Researcher: The surface this minibinder covers is a stretch of helices and loops, with hydrophobic side chains lying among charged ones, on a 4Fe-4S Wbl-type domain-containing protein from Desulfobacterales.

The target sequence is: MTDRKGARPFCFGKLECVFPMGSQGFRETPESCFPCIFRVECLRSAMDQVEGLTVREETVDRAYSCGVIGFWARWSKKKSLRQEMEKRHREKKSKS

The starting binder is: PKELKREIKKLFGPPFLMIYERVEKNGPSSKTIKIAGKIFSPNMLRYQFLIARDIRKEIEAQNQ

Modelled complex:
Amino acid sequence: MTDRKGARPFCFGKLECVFPMGSQGFRETPESCFPCIFRVECLRSAMDQVEGLTVREETVDRAYSCGVIGFWARWSKKKSLRQEMEKRHREKKSKS
Amino acid sequence: PKELKREIKKLFGPPFLMIYERVEKNGPSSKTIKIAGKIFSPNMLRYQFLIARDIRKEIEAQNQ
């Protein structure tokens, strides 16, 4: 039986729980997430949400700001993320 | 390894994938960690590596 729903934490799949905004605009992962037996599934669920794409966008912007990626790479990666965000919003709004 | 890179890139994006590849190849250098600290907090960075390790174990188990 794969039923562990009674033990599933309230925070499961919630971006604000696994990557809450910390100081200086950096996201931080609570220490309670490290031993979580659901951490892989939780993160996959959280990052599949539109809010998860925002986290991805933040890291692209930071990589550009510190010189890790160039202007065109940043623009291309953000464009891909925006397209994915729009796709997911459409699928949520009017699935049929 | 290609499957793992795809999963890491999808979950965390290209910046973390670059950091992960450097650590996997050469180990955690102070330069690599310093660059990573400009993009991710220490806890987020540790968590991303932990997840990447978990996914690698899943893939390796499937390929046995």

How do they meet?

Modeller: Binder helix 4 lies across target F19, F34, R39 and L43. Helix 1 meets target L43, R44 and M47, while helices 2 and 3 cover the area around target T59 and A63. These structures and all effects on binding are computed, and however believable, none is measured.

Researcher: Each candidate is built on and compared with the best design so far, the parent sequence. What does the change P15I do in binder helix 2?

Modeller: It is predicted to bind about the same. Isoleucine keeps proline's contacts with target T59 and A63 and adds V60, I69 and K77, but the wider reach brings no evident gain. The parent sequence stays.

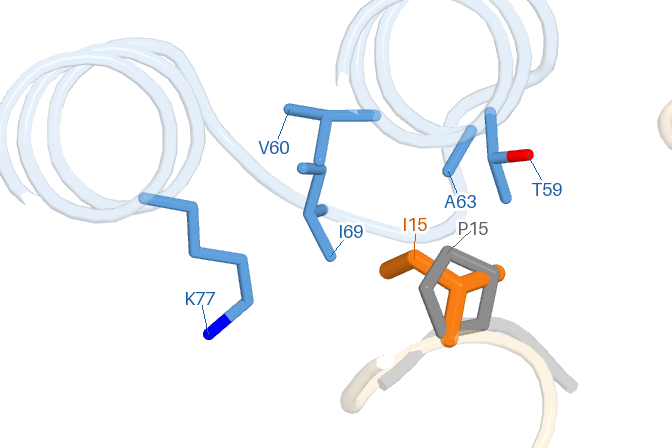
P15I beside target T59, V60, A63, I69 and K77, with the old side chain gray, the new one orange and target residues blue. The close-ups each come from a single predicted structure, whose polar contacts are dashed; the text follows the consensus of the predictions, so the two can differ.

Researcher: What about P28A, K34S and Q48M together?

Modeller: Predicted binding is essentially unchanged, so none is kept. These positions, in a loop, helix 3 and helix 4 respectively, have no lasting contact with the target before or after.

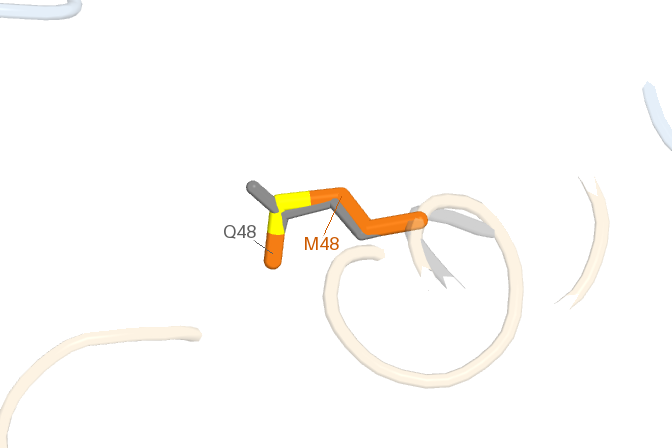
Q48M, with no target residue near enough to draw.

Researcher: And P28A alone?

Modeller: That candidate is predicted to bind worse. The proline has no stable target contact, yet with alanine the binder cannot be placed reliably. Contacts do not explain why the same change is tolerated alongside K34S and Q48M.

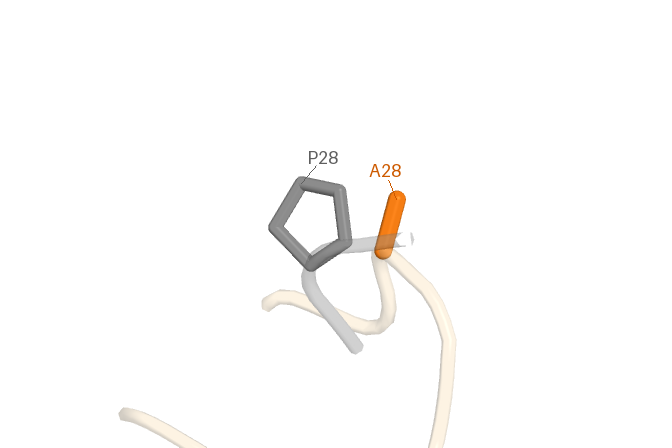
P28A, with no target residue within drawing range.

Researcher: What happens with Y47F in helix 4?

Modeller: Modelled binding stays level, and tyrosine remains. Either ring sits against target V18, F19, T29, C33, F34, R39 and L43, suggesting that the hydroxyl adds little.

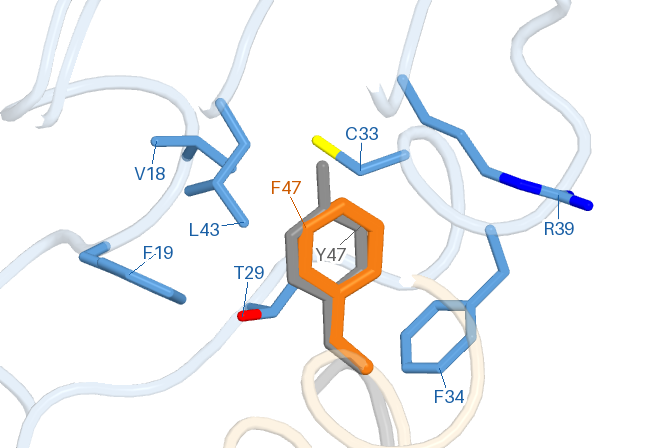
Y47F among target V18, F19, T29, C33, F34, R39 and L43.

Researcher: How does F12M in helix 1 fare?

Modeller: It is predicted to bind far worse. Phenylalanine rests against target L43, whereas the methionine candidate has no dependable bound arrangement, which leaves the cause uncertain.

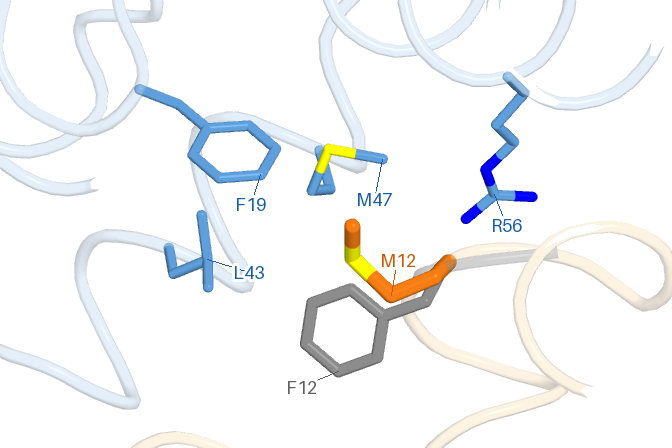
F12M near target F19, L43, M47 and R56.

Researcher: What of P1S at the binder's start, with K34S and G37N in helix 3?

Modeller: This candidate is predicted to bind better and becomes the parent sequence. Binder positions 1 and 34 form no persistent target contacts, and position 37 only grazes target F26 either way, so the contacts leave the gain unexplained.

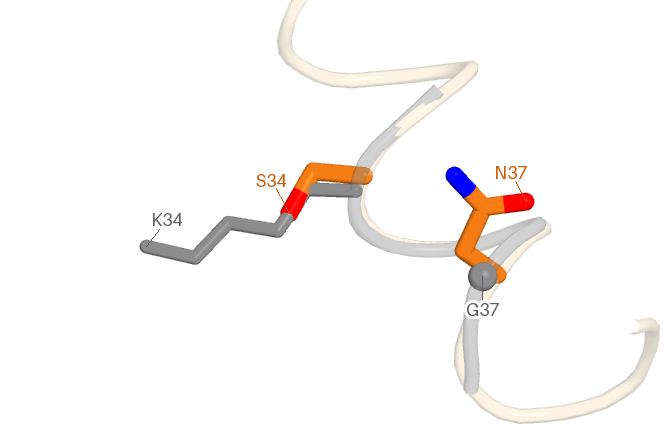
G37N and K34S, with no target residue close enough to show.

Researcher: From there, what do L11N, T32S, N37H and M44L do?

Modeller: Predicted binding is worse, so they are dropped. Binder L11 in helix 1 lies against target R44 and M47 and makes a backbone hydrogen bond to R56, while the polar asparagine merely brushes that area. Lost hydrophobic packing may be responsible, since the other changed positions keep similar contacts, but it is not isolated.

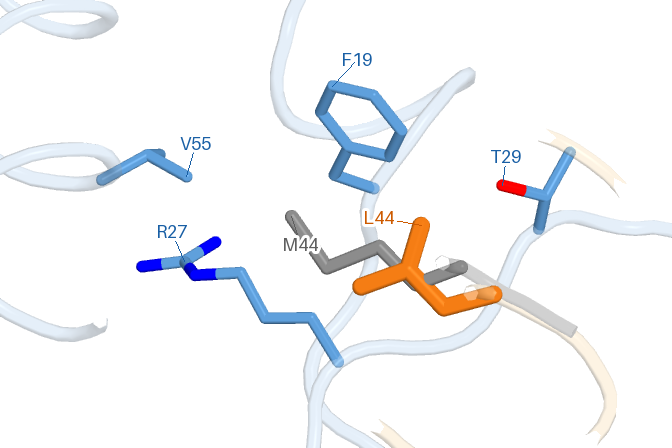
M44L beside target F19, R27, T29 and V55.

Researcher: How about P14D, P15I, S30A and Q48M?

Modeller: The combination is predicted to bind better, and all four carry forward. In helix 2, P14 only skims target V60, whereas aspartate forms a salt bridge with target K77. Binder I15 meets target T59, A63 and K77, while binder positions 30 and 48 stay unengaged. The new charge pair is a plausible cause, though no change earns the credit alone.

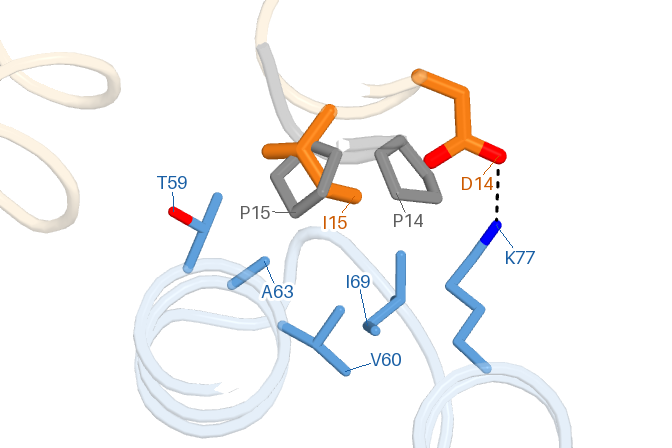
P15I and P14D with target T59, V60, A63, I69 and K77.

Researcher: What follows from L11Q, F12Y, Y47H and E58I?

Modeller: Worse binding is predicted. The smaller, more polar histidine loses target V18, F19, C33 and R39, though it picks up L43. Glutamine gives up target L43 and M47, and isoleucine cannot keep binder E58's salt bridge to target R44. Binder Y12 still reaches target L43. Any of the losses could contribute.

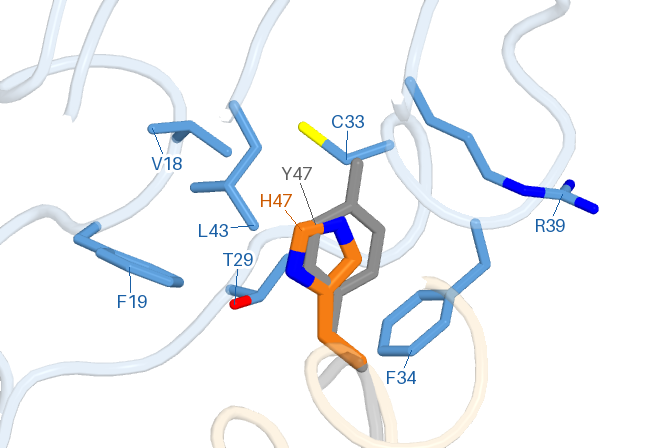
Y47H among target V18, F19, T29, F34 and L43.

Researcher: And F12W, D14Y and N43V?

Modeller: This candidate is predicted to bind worse. Tryptophan retains target L43, but tyrosine trades the salt bridge with target K77 for simple packing. In helix 4, valine touches target E28, T29 and F34 but loses asparagine's hydrogen bond to the T29 backbone. Packing may be a poor substitute for those polar links.

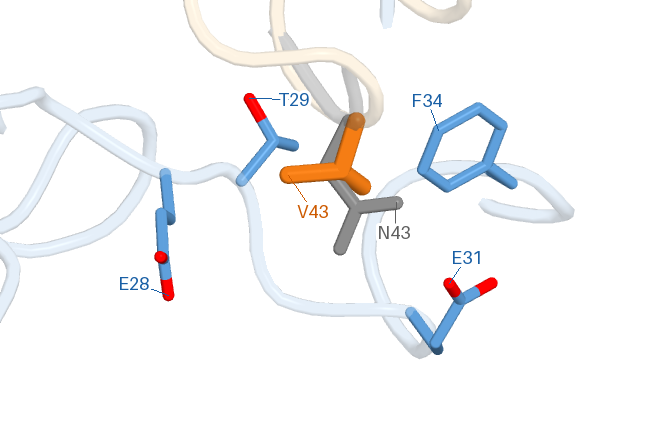
N43V next to target E28, T29, E31 and F34.

Researcher: What do N37Y, F40M and M44I give?

Modeller: They are expected to make binding worse. Binder position 37 still grazes target F26, loop position 40 still meets target T59, and position 44 still meets target F19 and R27. Side-chain shape may matter, but the contacts offer no clear reason.

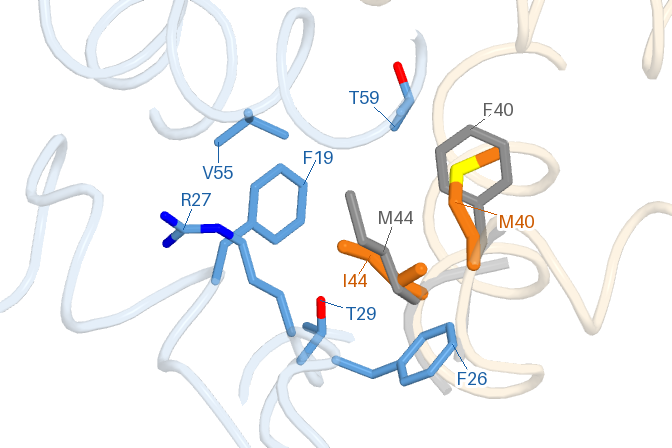
M44I and F40M near target F19, F26, R27 and T59.

Researcher: What about I51E in helix 4?

Modeller: With glutamate, the design is predicted to bind worse. Both side chains lie against target R39, V40 and L43, but binder L50 now loses target F34. Glutamate forms no salt bridge with target R39, so it probably pays for placing a charge against hydrophobic neighbours.

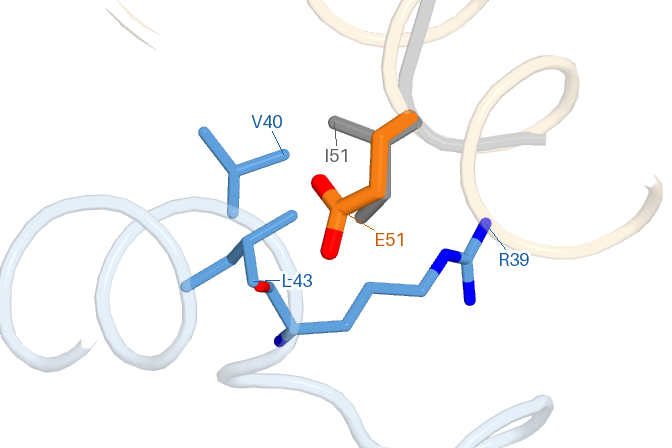
I51E against target R39, V40 and L43.

Researcher: How does F12R compare?

Modeller: It is predicted to bind about as well as the parent sequence, which stays. Arginine leaves target L43 for F19 and hydrogen-bonds to target T59, while several contacts shift elsewhere. The new interactions may offset the lost ones, so an aromatic ring does not appear essential here.

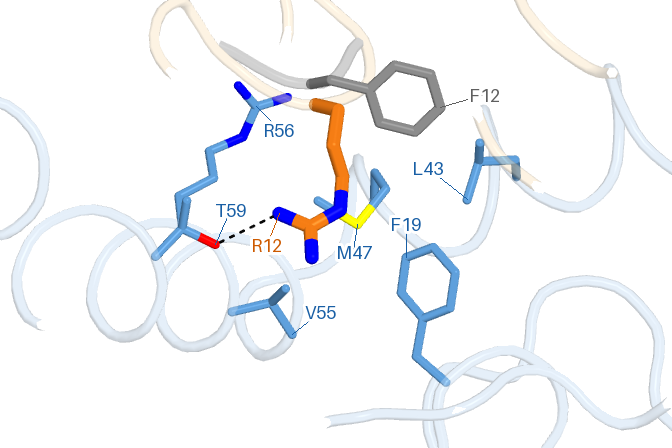
F12R with target F19, L43, R56 and T59.

Researcher: And I35L, M44F, Y47L and D54A?

Modeller: Far worse binding is predicted. Of tyrosine's partners, binder L47 keeps only target T29 and F34. Alanine loses the salt bridge to target R39 and the contact with V40, and binder F44 loses target R27. Binder position 35 remains marginal. Together this suggests a weakened hold by helix 4.

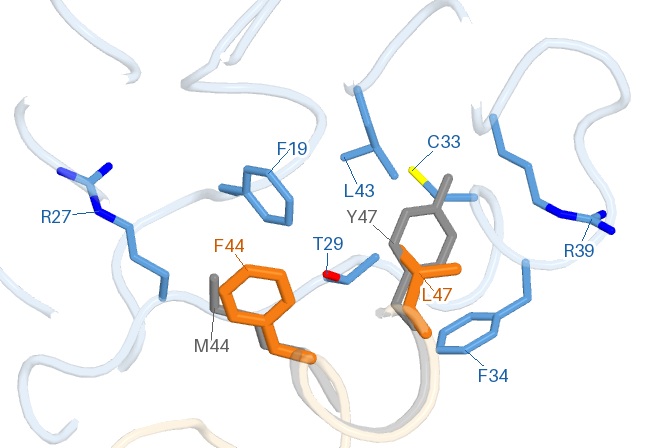
Y47L and M44F beside target F19, R27, T29, F34 and R39.

Researcher: What comes of I15E, I39M and I51M?

Modeller: The candidate is predicted to bind worse. Glutamate gains a salt bridge to target K77 but exchanges A63 for V60. In helix 3, M39 loses target T59 and C66 while gaining V68, and binder M51 keeps isoleucine's partners. The added charge pair apparently fails to make up for the altered packing.

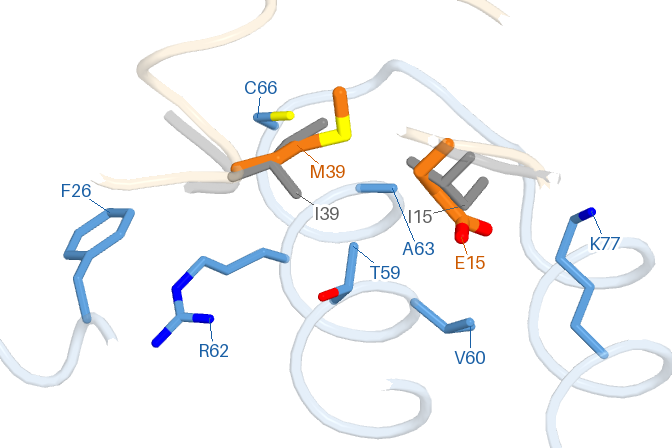
I39M and I15E near target T59, R62, A63, C66 and K77.

Researcher: What does F49M in helix 4 do?

Modeller: It is predicted to bind better, and it joins the parent sequence. Neither side chain consistently touches the target. Elsewhere, binder I15 gains target V60, binder M18 loses target V68, and binder R53 no longer sits near the like-charged target R39. Those shifts also occur in candidates that fare worse, so the reason remains unclear.

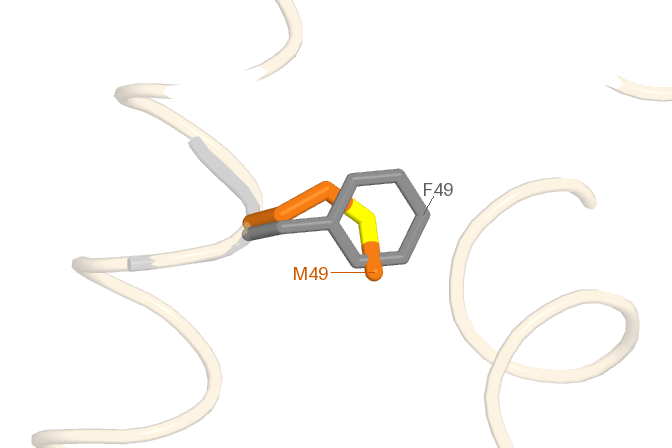
F49M, with no target residue near enough to appear.

Researcher: How about K10E, M44Q, L50D and D54Q?

Modeller: Modelled binding gets worse. Binder position 50 swaps packing against target F34 and R39 for a salt bridge to R39, while binder position 54 goes from a salt bridge to a hydrogen bond with that arginine. Binder positions 10 and 44 keep their partners, but E58 loses its bridge to target R44. Uncovering target F34 may be part of the cost.

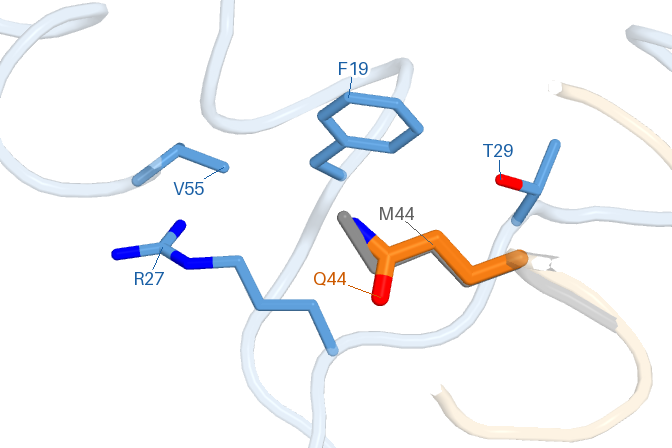
M44Q beside target F19, R27, T29 and V55.

Researcher: And L50F?

Modeller: No real difference in binding is predicted, so leucine stays. Both residues cover target F34 and R39, suggesting room for a larger hydrophobic group but no reward for it.

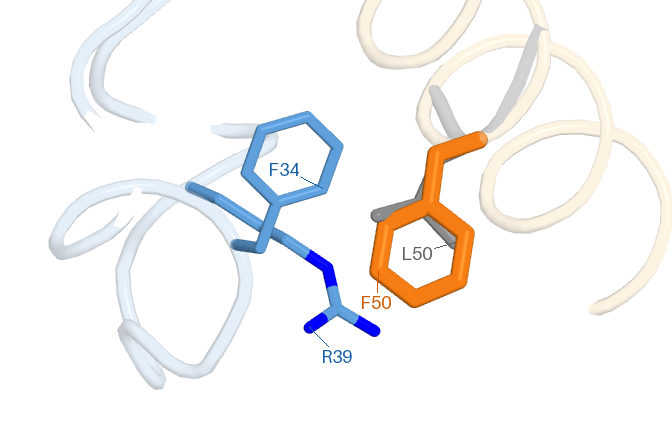
L50F against target F34 and R39.

Researcher: What does Y47F do in this parent sequence?

Modeller: Again it is predicted to bind about equally well, and is not adopted. Phenylalanine keeps target V18, T29, C33, F34 and R39 and adds F19 and L43, consistent with the ring mattering more than the hydroxyl.

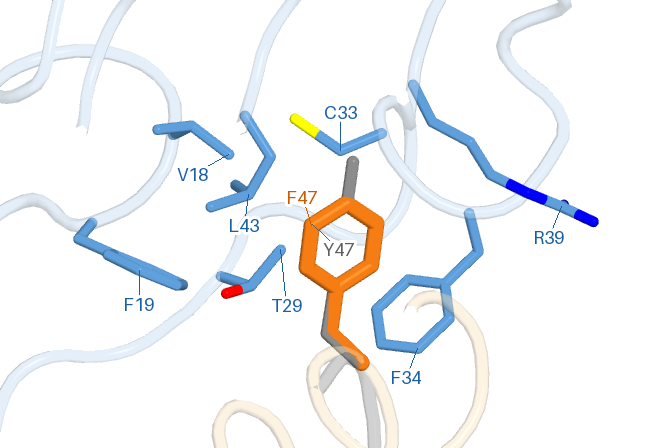
Y47F surrounded by target V18, F19, T29, C33, F34, R39 and L43.

Researcher: Which design is best overall?

Modeller: The one carrying P1S, P14D, P15I, S30A, K34S, G37N, Q48M and F49M. It is predicted to bind far better than the start, with a confidently modelled interface.

Its sequence is: SKELKREIKKLFGDIFLMIYERVEKNGPSAKTISIANKIFSPNMLRYMMLIARDIRKEIEAQNQ

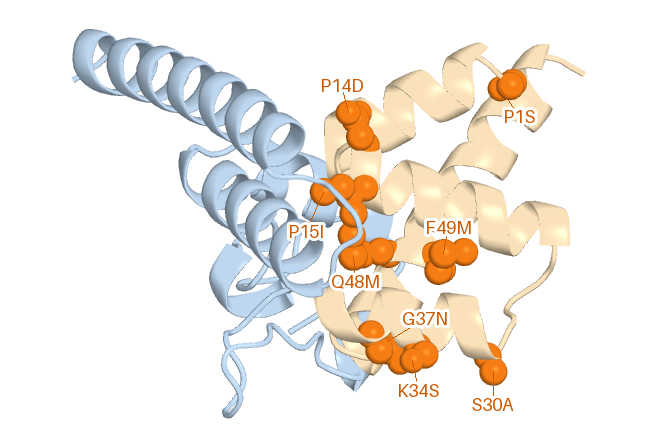
The whole final complex, with the target pale blue, the binder pale orange and side chains that differ from the start as orange spheres.

Researcher: So what does this target want from a binder?

Modeller: The predictions favor a hydrophobic face on binder helix 4: tyrosine or phenylalanine at 47, leucine or phenylalanine at 50, and isoleucine at 51, covering the region around target F34, R39 and L43. They also favor keeping binder L11, I39, F40 and M44 for packing, though these are only replaced in groups. Binder position 15 accepts proline or isoleucine, and position 12 phenylalanine or arginine.

Around that packing, the favored design pairs charges: binder D14 with target K77, binder D54 with target R39, binder E7 and E58 with target R44, and binder R46 with target E31. Positions outside the interface can matter too, as F49M shows. The predictions argue against I51E, F12M and P28A as single changes and, less certainly, against shrinking the ring at binder position 47, making 11 or 50 polar, or giving up the salt bridges.